# A minibinder for a Flavobacteriales cAMP-binding domain

The binder covers a largely hydrophobic surface made of aromatic-rich helices, a neighbouring stretch of strand and loop, and a patch near the N-terminus. The target is a Flavobacteriales cAMP-binding domain, from CRP or a regulatory subunit of cAMP-dependent protein kinases.

Target sequence: MQTLNFLNSPLITHNFSNEEKEHISTYFTFEKHPKKATLLHGGKICKNLYFVNKGCLHLYFIDQNGTQRTTQFALENWWLTDFLNFPLQTTTEFYIDTVERSEVLRITTDQYNQLLSDHPHLEPYFRKTFEIGYGAALQRIKYMQSYTKEEMYLYFAEAFPHFVNRVPQYLLASFLGLTPEYLSELKKKNIS

Starting binder, 63 residues: MKELIDEIFKLSSEGVDSERLREKVRELKKKKKEKVSKIFFPFLFLGANPDVVYIVQEVFKER

Predicted starting complex, target first:
Amino acid sequence: MQTLNFLNSPLITHNFSNEEKEHISTYFTFEKHPKKATLLHGGKICKNLYFVNKGCLHLYFIDQNGTQRTTQFALENWWLTDFLNFPLQTTTEFYIDTVERSEVLRITTDQYNQLLSDHPHLEPYFRKTFEIGYGAALQRIKYMQSYTKEEMYLYFAEAFPHFVNRVPQYLLASFLGLTPEYLSELKKKNIS
Amino acid sequence: MKELIDEIFKLSSEGVDSERLREKVRELKKKKKEKVSKIFFPFLFLGANPDVVYIVQEVFKER
């Protein structure tokens, strides 16, 4: 059972021994989840951080009209949580569901803090990883303000056909801020 | 070139093979004249695999 794919990251420069890797593994819980399983519930304390070994998660909130609004996907080798509330173990407004059958590593806030205390050579990895994640969120805001939703879909469909075909279309529509019906119309036009 | 972007995406989903990813990103860098922001767009917009973002940044720093 090898489940620590994140230790193969190019962001890790320290050579962990097999003994160290085994000890690191004890901080995580490996979980298999079916499609549409809820891993984080809005209104509850956010105390878990997830790493995707296989599958896909999405982070979403429910707006005042009861509509799910997807803000982020997480595919293989990504971390996902509500990063505002996870460090302090406070109440989240967000949900995390599996998009497809998924295998994840879960770590609680307390275990995460203990992991870094016991294995301080992991600190640079997490710092750099989350700095990149924050930068990506800022770039996403810039793109959403710079392009129409149609332009963004068409670019994805051309550049990323495997992603577009992998995720359910209603979730892609939610992520792009389109209705599922309009996305379907855009797909028909793009095929020609 | 867009076929290369999709290949990099698929490789990132199959597991972290940093050297193979670097090779594909170098191939992308060599073939194109487009702005780096267009290359990063799909990887950053999705909430980006940090490993892929890091590799792309490092390769594009190379001479």

All structures and the effect of every swap are inferred from computational predictions, not measured.

## 1. F9I, F41W, L46W and Y54Q

With F9I, F41W, L46W and Y54Q, the binder is predicted to grip the target worse than the starting design, which stays. The variant cannot be placed reliably, so its contacts are unknown. Originally, binder Phe9 and Leu46 share target Phe160 and Phe163, while binder Phe41 meets target Tyr155 and binder Tyr54 meets target Pro10. Two tryptophans may overcrowd helix 3, but no swap can be blamed individually.

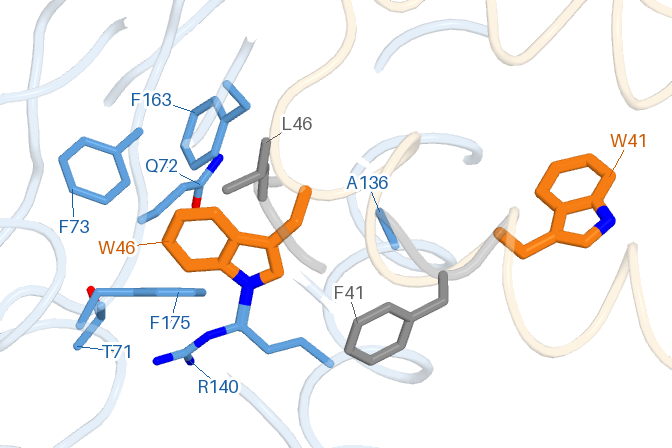
L46W and F41W near target Phe73, Arg140, Phe163 and Phe175, with old side chains gray, new ones orange and target residues blue. Dashes in these pictures mark polar contacts in a single prediction; the text goes by what most predictions agree on, which may be fewer bonds.

## 2. S18Y

With S18Y in place, the modelled binder appears to far outbind the starting design, and the swap is kept. In helix 2, serine reaches only target Pro10, whereas tyrosine lies across Asn8, Ser9 and Pro10. Aromatic rings sit well against proline, and the broader cover probably explains the gain, although contacts also shift around target Phe163 and Arg166.

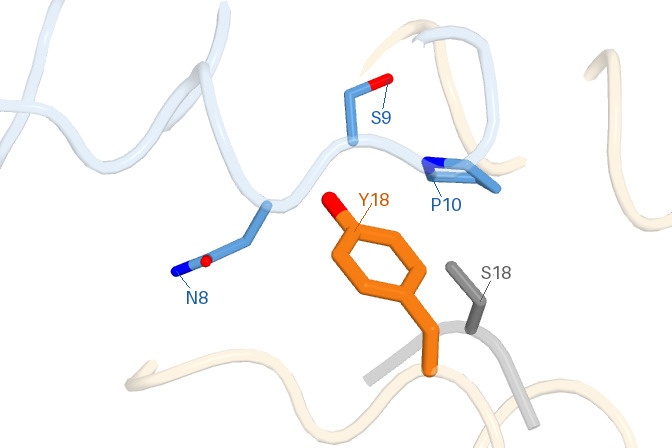
S18Y beside target Asn8, Ser9 and Pro10.

## 3. P42A

On this prediction, P42A would make binding weaker than in the best design so far, so it is dropped. In helix 3, Pro42 touches target Phe160 and Phe163, but alanine retains only Phe160. Binder Phe43 also leaves Phe163, suggesting that this ring is less well covered in this background.

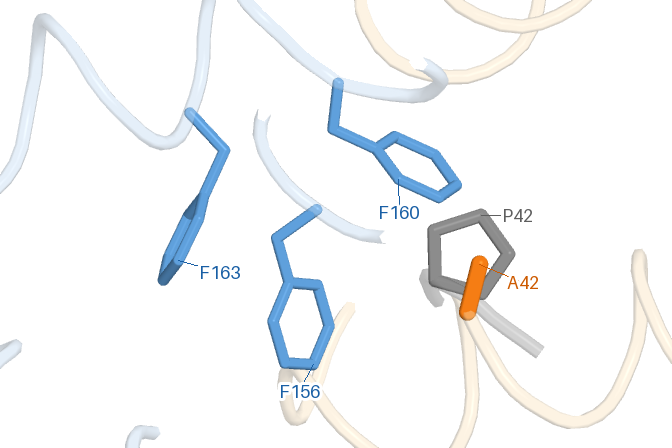
P42A beside target Phe156, Phe160 and Phe163.

## 4. F9Y, P42A, F43Y and L46V

Due to F9Y, P42A, F43Y and L46V, the predicted interaction is greatly reinforced, and all four are carried forward. In helix 1, Tyr9 hydrogen-bonds to target Arg166, which phenylalanine merely touched. In helix 3, Ala42 fits against target Tyr155, Phe156 and Phe160, and position 43 moves from target Phe163 to Phe160. Binder Val46 adds target Leu75 and Phe160, plus a backbone hydrogen bond with Phe73.

Smaller side chains may let helix 3 settle closer, though the credit cannot be divided. P42A loses on its own yet belongs to this improvement, so its effect may depend on its neighbours.

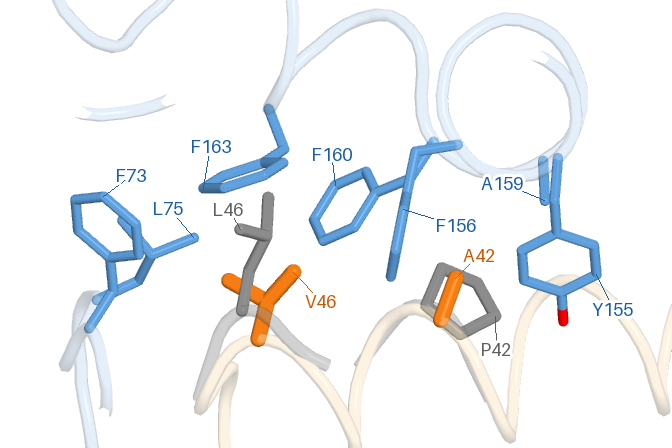
L46V and P42A among target Phe73, Leu75, Tyr155, Phe156, Phe160 and Phe163.

## 5. D6Q, Y43F, N49H and V53T

With D6Q, Y43F, N49H and V53T, the binder is expected to grip far worse than the best design so far, and none is kept. Binder Asp6 hydrogen-bonds to target His162, and loop residue Asn49 pairs its backbone with target Glu76. Their replacements only graze these partners, and the more polar Thr53 hardly reaches target Ile132. Binder position 43 still meets target Phe160, so the other swaps seem likelier causes.

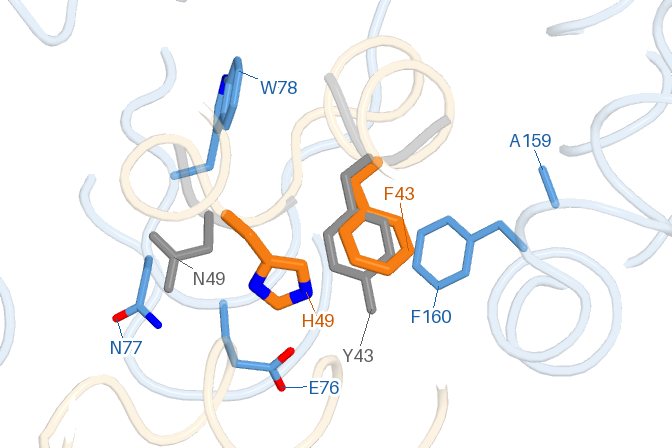
N49H and Y43F near target Glu76, Asn77, Trp78 and Phe160.

## 6. R22L, F45G and P50Y

With R22L, F45G and P50Y in place, predicted binding falls far below the best design so far, and the variant is discarded. Binder Phe45 extends from helix 3 into a pocket that includes target Arg140, Tyr143, Phe156 and Phe175. Glycine leaves it nearly empty and may also loosen the helix. Binder Tyr50 adds target Trp79, while Leu22 gives up a faint contact with target Pro10. The vacated pocket is the most plausible cause.

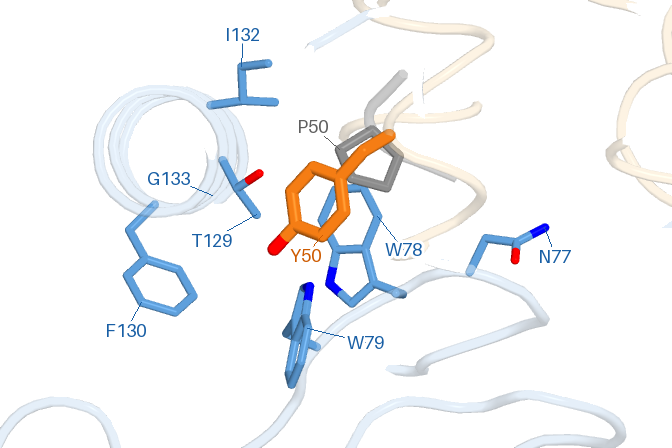
P50Y beside target Trp78, Trp79, Thr129 and Ile132.

## 7. A48G

On this prediction, A48G would weaken binding, so the best design so far keeps alanine. This binder loop residue rests its methyl group against target Leu75 and Phe160. Glycine loses Phe160 and only brushes Leu75 and Trp78. Lost hydrophobic contact and a more flexible loop could both contribute.

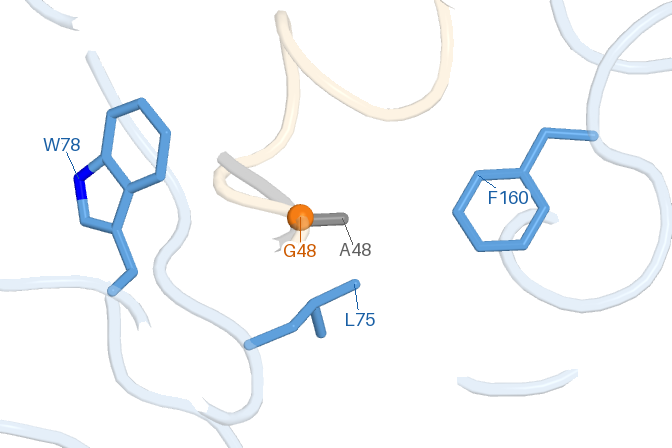
A48G near target Leu75, Trp78 and Phe160.

## 8. F45I, V46I and A48F

Due to F45I, V46I and A48F, the computed interaction is reinforced, making this the best design so far. Binder Ile45 reaches less of the pocket than phenylalanine, but keeps target Arg140 and Phe156 and adds Gln139. Binder Ile46 picks up target Phe175 while losing the backbone bond with Phe73. Binder Phe48 offers a larger surface to alanine's partners, target Leu75 and Phe160. Together, the swaps may distribute hydrophobic bulk more suitably.

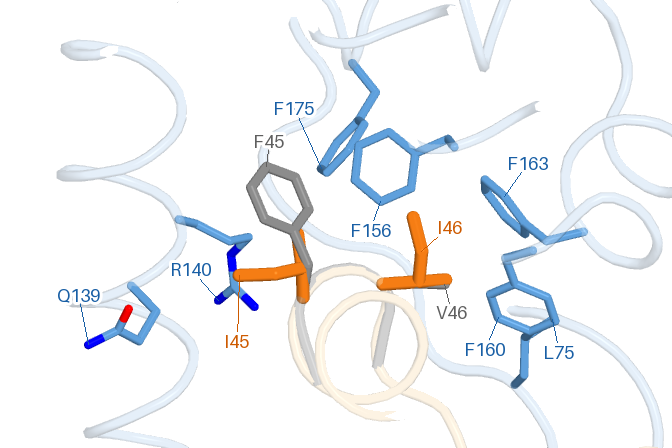
V46I and F45I among target Leu75, Gln139, Arg140, Phe156 and Phe175.

## 9. V16Q, K38R, F48L and P50W

With V16Q, K38R, F48L and P50W, the modelled grip is far worse, and the best design so far stands. Binder Arg38 lacks lysine's backbone hydrogen bond to target Tyr155, binder Leu48 loses target Leu75, and Gln16 remains peripheral. At the start of helix 4, Trp50 reaches beyond target Trp78 to Thr129, Phe130, Ile132 and Gly133. That added contact may be too little to offset the losses, or the large ring may disturb the fit.

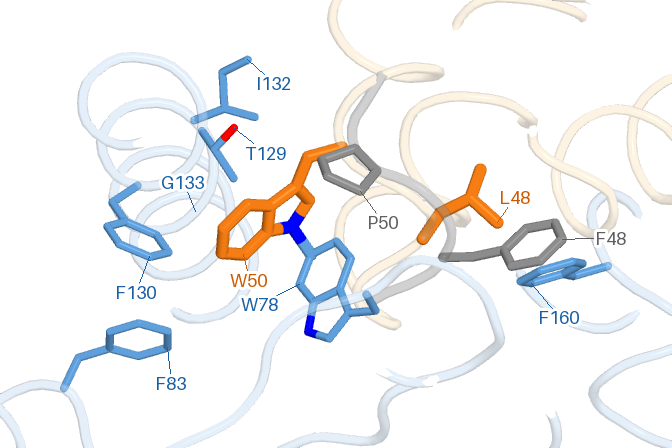
P50W and F48L near target Trp78, Thr129, Phe130, Ile132 and Phe160.

## 10. F41R, L44V, I45V and I55V

With F41R, L44V, I45V and I55V in place, the binder is predicted to underperform the best design so far, and the swaps are dropped. The valines retain their predecessors' hydrophobic contacts, but binder Arg41 only skims target Gln139 and Tyr155, where phenylalanine lay. Helix 1 also loses hydrogen bonds to target Arg166 and Asn77. A flexible, charged side chain may suit position 41 poorly, though its effect is not isolated.

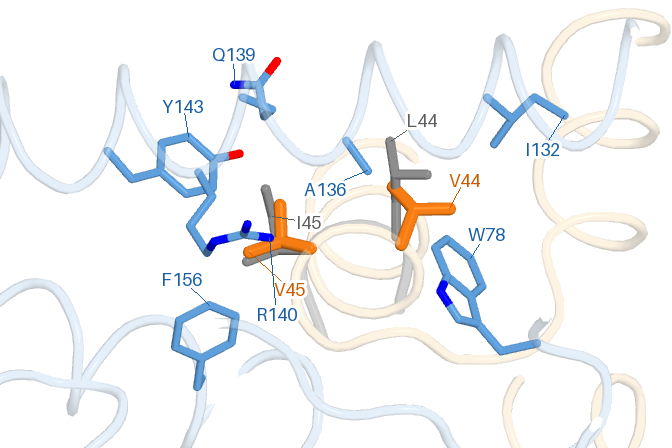
I45V and L44V near target Trp78, Ala136, Gln139, Arg140 and Phe156.

## 11. Y54W

On this prediction, Y54W would leave binding about the same, so the best design so far retains tyrosine. In helix 4, Tyr54 covers target Pro10 and Leu11, while tryptophan covers Leu11 and Ile132. Trading one hydrophobic partner for another seems to balance out.

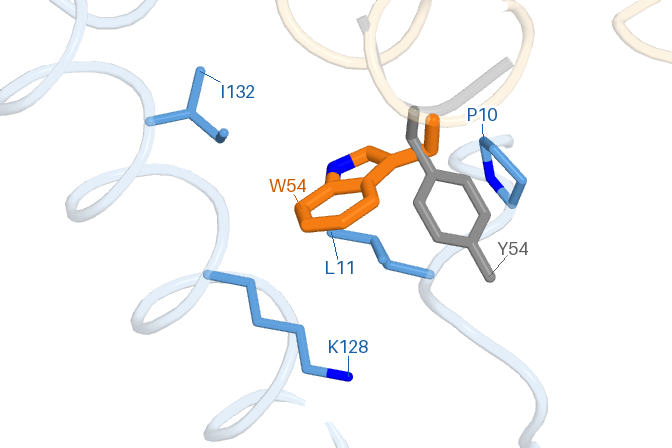
Y54W beside target Pro10, Leu11 and Ile132.

## 12. I45L

After I45L, the predicted interaction is essentially undisturbed, and isoleucine stays. Binder Leu45 keeps target Gln139, Arg140 and Phe156, including the backbone bond to Arg140. It adds target Tyr143, while binder Ile55 leaves target Pro10. The pocket seems to accept either of these similarly sized hydrophobic side chains.

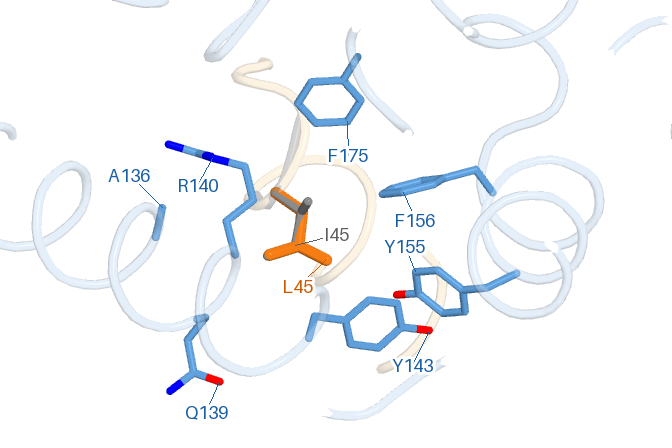
I45L among target Gln139, Arg140, Tyr143 and Phe156.

## 13. S12R, F48W and V53L

With S12R, F48W and V53L, the binder is predicted to grip far worse than the best design so far, and none is retained. In helix 1, Arg12 loses serine's backbone bond to target Asn77 and brings a positive charge near target Arg166, probably causing repulsion. Binder Trp48 trades target Phe160 for Glu76, and binder Leu53 scarcely meets target Ile132. Any of these could contribute.

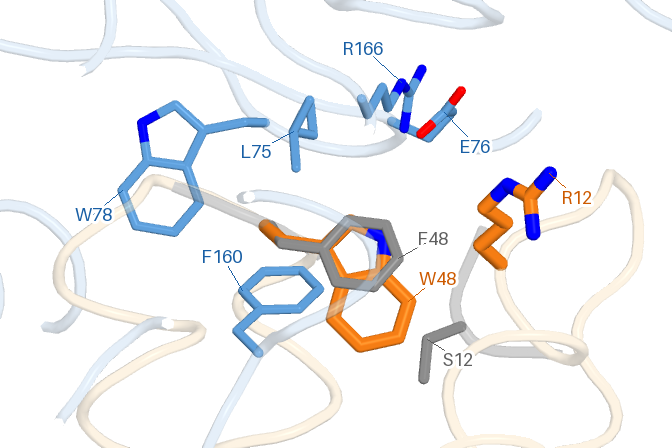
F48W and S12R near target Leu75, Glu76, Phe160 and Arg166.

## 14. D6T, S12Q and Y18N

With D6T, S12Q and Y18N in place, computed binding falls far short of the best design so far, which stays. Binder Thr6 and Gln12 preserve the hydrogen bonds to target His162 and Asn77, respectively. Binder Asn18 still touches target Pro10 and bonds to the Asn8 backbone, but lacks tyrosine's broad face. Variant 2 makes that missing ring a likely cause, although backbone bonds from binder Ser13 and Asn49 also disappear.

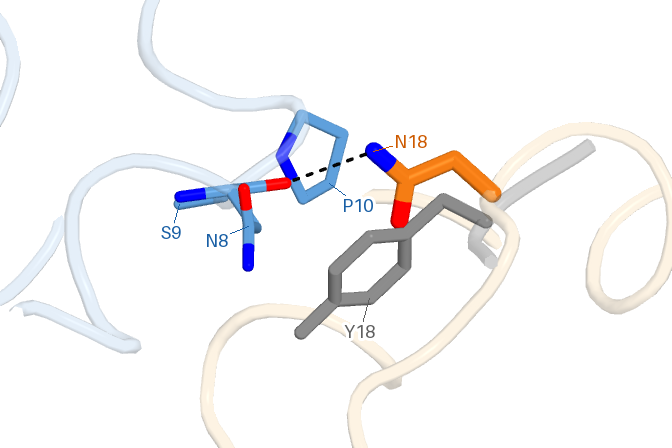
Y18N beside target Asn8, Ser9 and Pro10.

## 15. V16Y, I39V, F41L and L44V

On this prediction, V16Y, I39V, F41L and L44V would make binding little different from the best design so far, and they are not adopted. Binder Tyr16 meets target Asn8 more fully, while binder Val39 stays marginal. In helix 3, Leu41 exchanges target Tyr155 for Tyr143, and Val44 adds target Trp78 and Ile132. The contacts do not explain why these additions bring no gain.

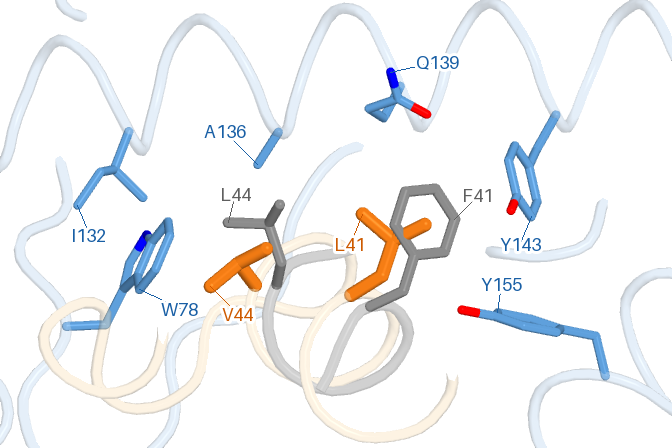
L44V and F41L near target Trp78, Ile132, Ala136, Tyr143 and Tyr155.

## The final design

Variant 8 is the overall best, with a confidently modelled interface and far better predicted binding than the start. It carries F9Y, S18Y, P42A, F43Y, F45I, L46I and A48F.

Final sequence: MKELIDEIYKLSSEGVDYERLREKVRELKKKKKEKVSKIFFAYLIIGFNPDVVYIVQEVFKER

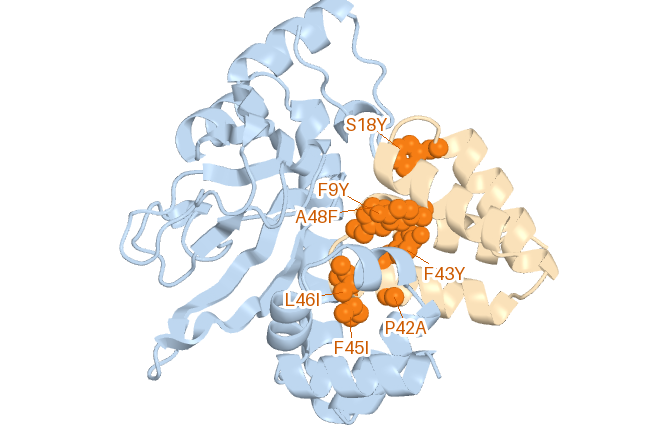
The final complex, with the target pale blue, the binder pale orange and side chains that differ from the start as orange spheres.

## What this target wants from a binder

The predictions favor a hydrophobic centre on binder helix 3 and its following loop. Ala42, Tyr43, Ile46 and Phe48 surround target Phe160, although these residues were all adopted in groups. Binder position 45 suits isoleucine or leucine against target Arg140 and Phe156, while positions 41 and 44 appear to tolerate some hydrophobic alternatives.

At the edge, the clearest single gain is binder Tyr18 over target Asn8 to Pro10, and binder position 54 accepts tyrosine or tryptophan. The favored design also has hydrogen bonds from binder Asp6 and Tyr9 to target His162 and Arg166, and from the backbones of binder Ser12 and Asn49 to target Asn77 and Glu76.

The predictions disfavor glycine at binder position 48, and Ala42 introduced alone. Grouped swaps suggest, less certainly, avoiding glycine at 45, arginine at 12 or 41, large rings at 50, and replacement of Tyr18 or Val53. Touching more of the target does not by itself improve predicted binding.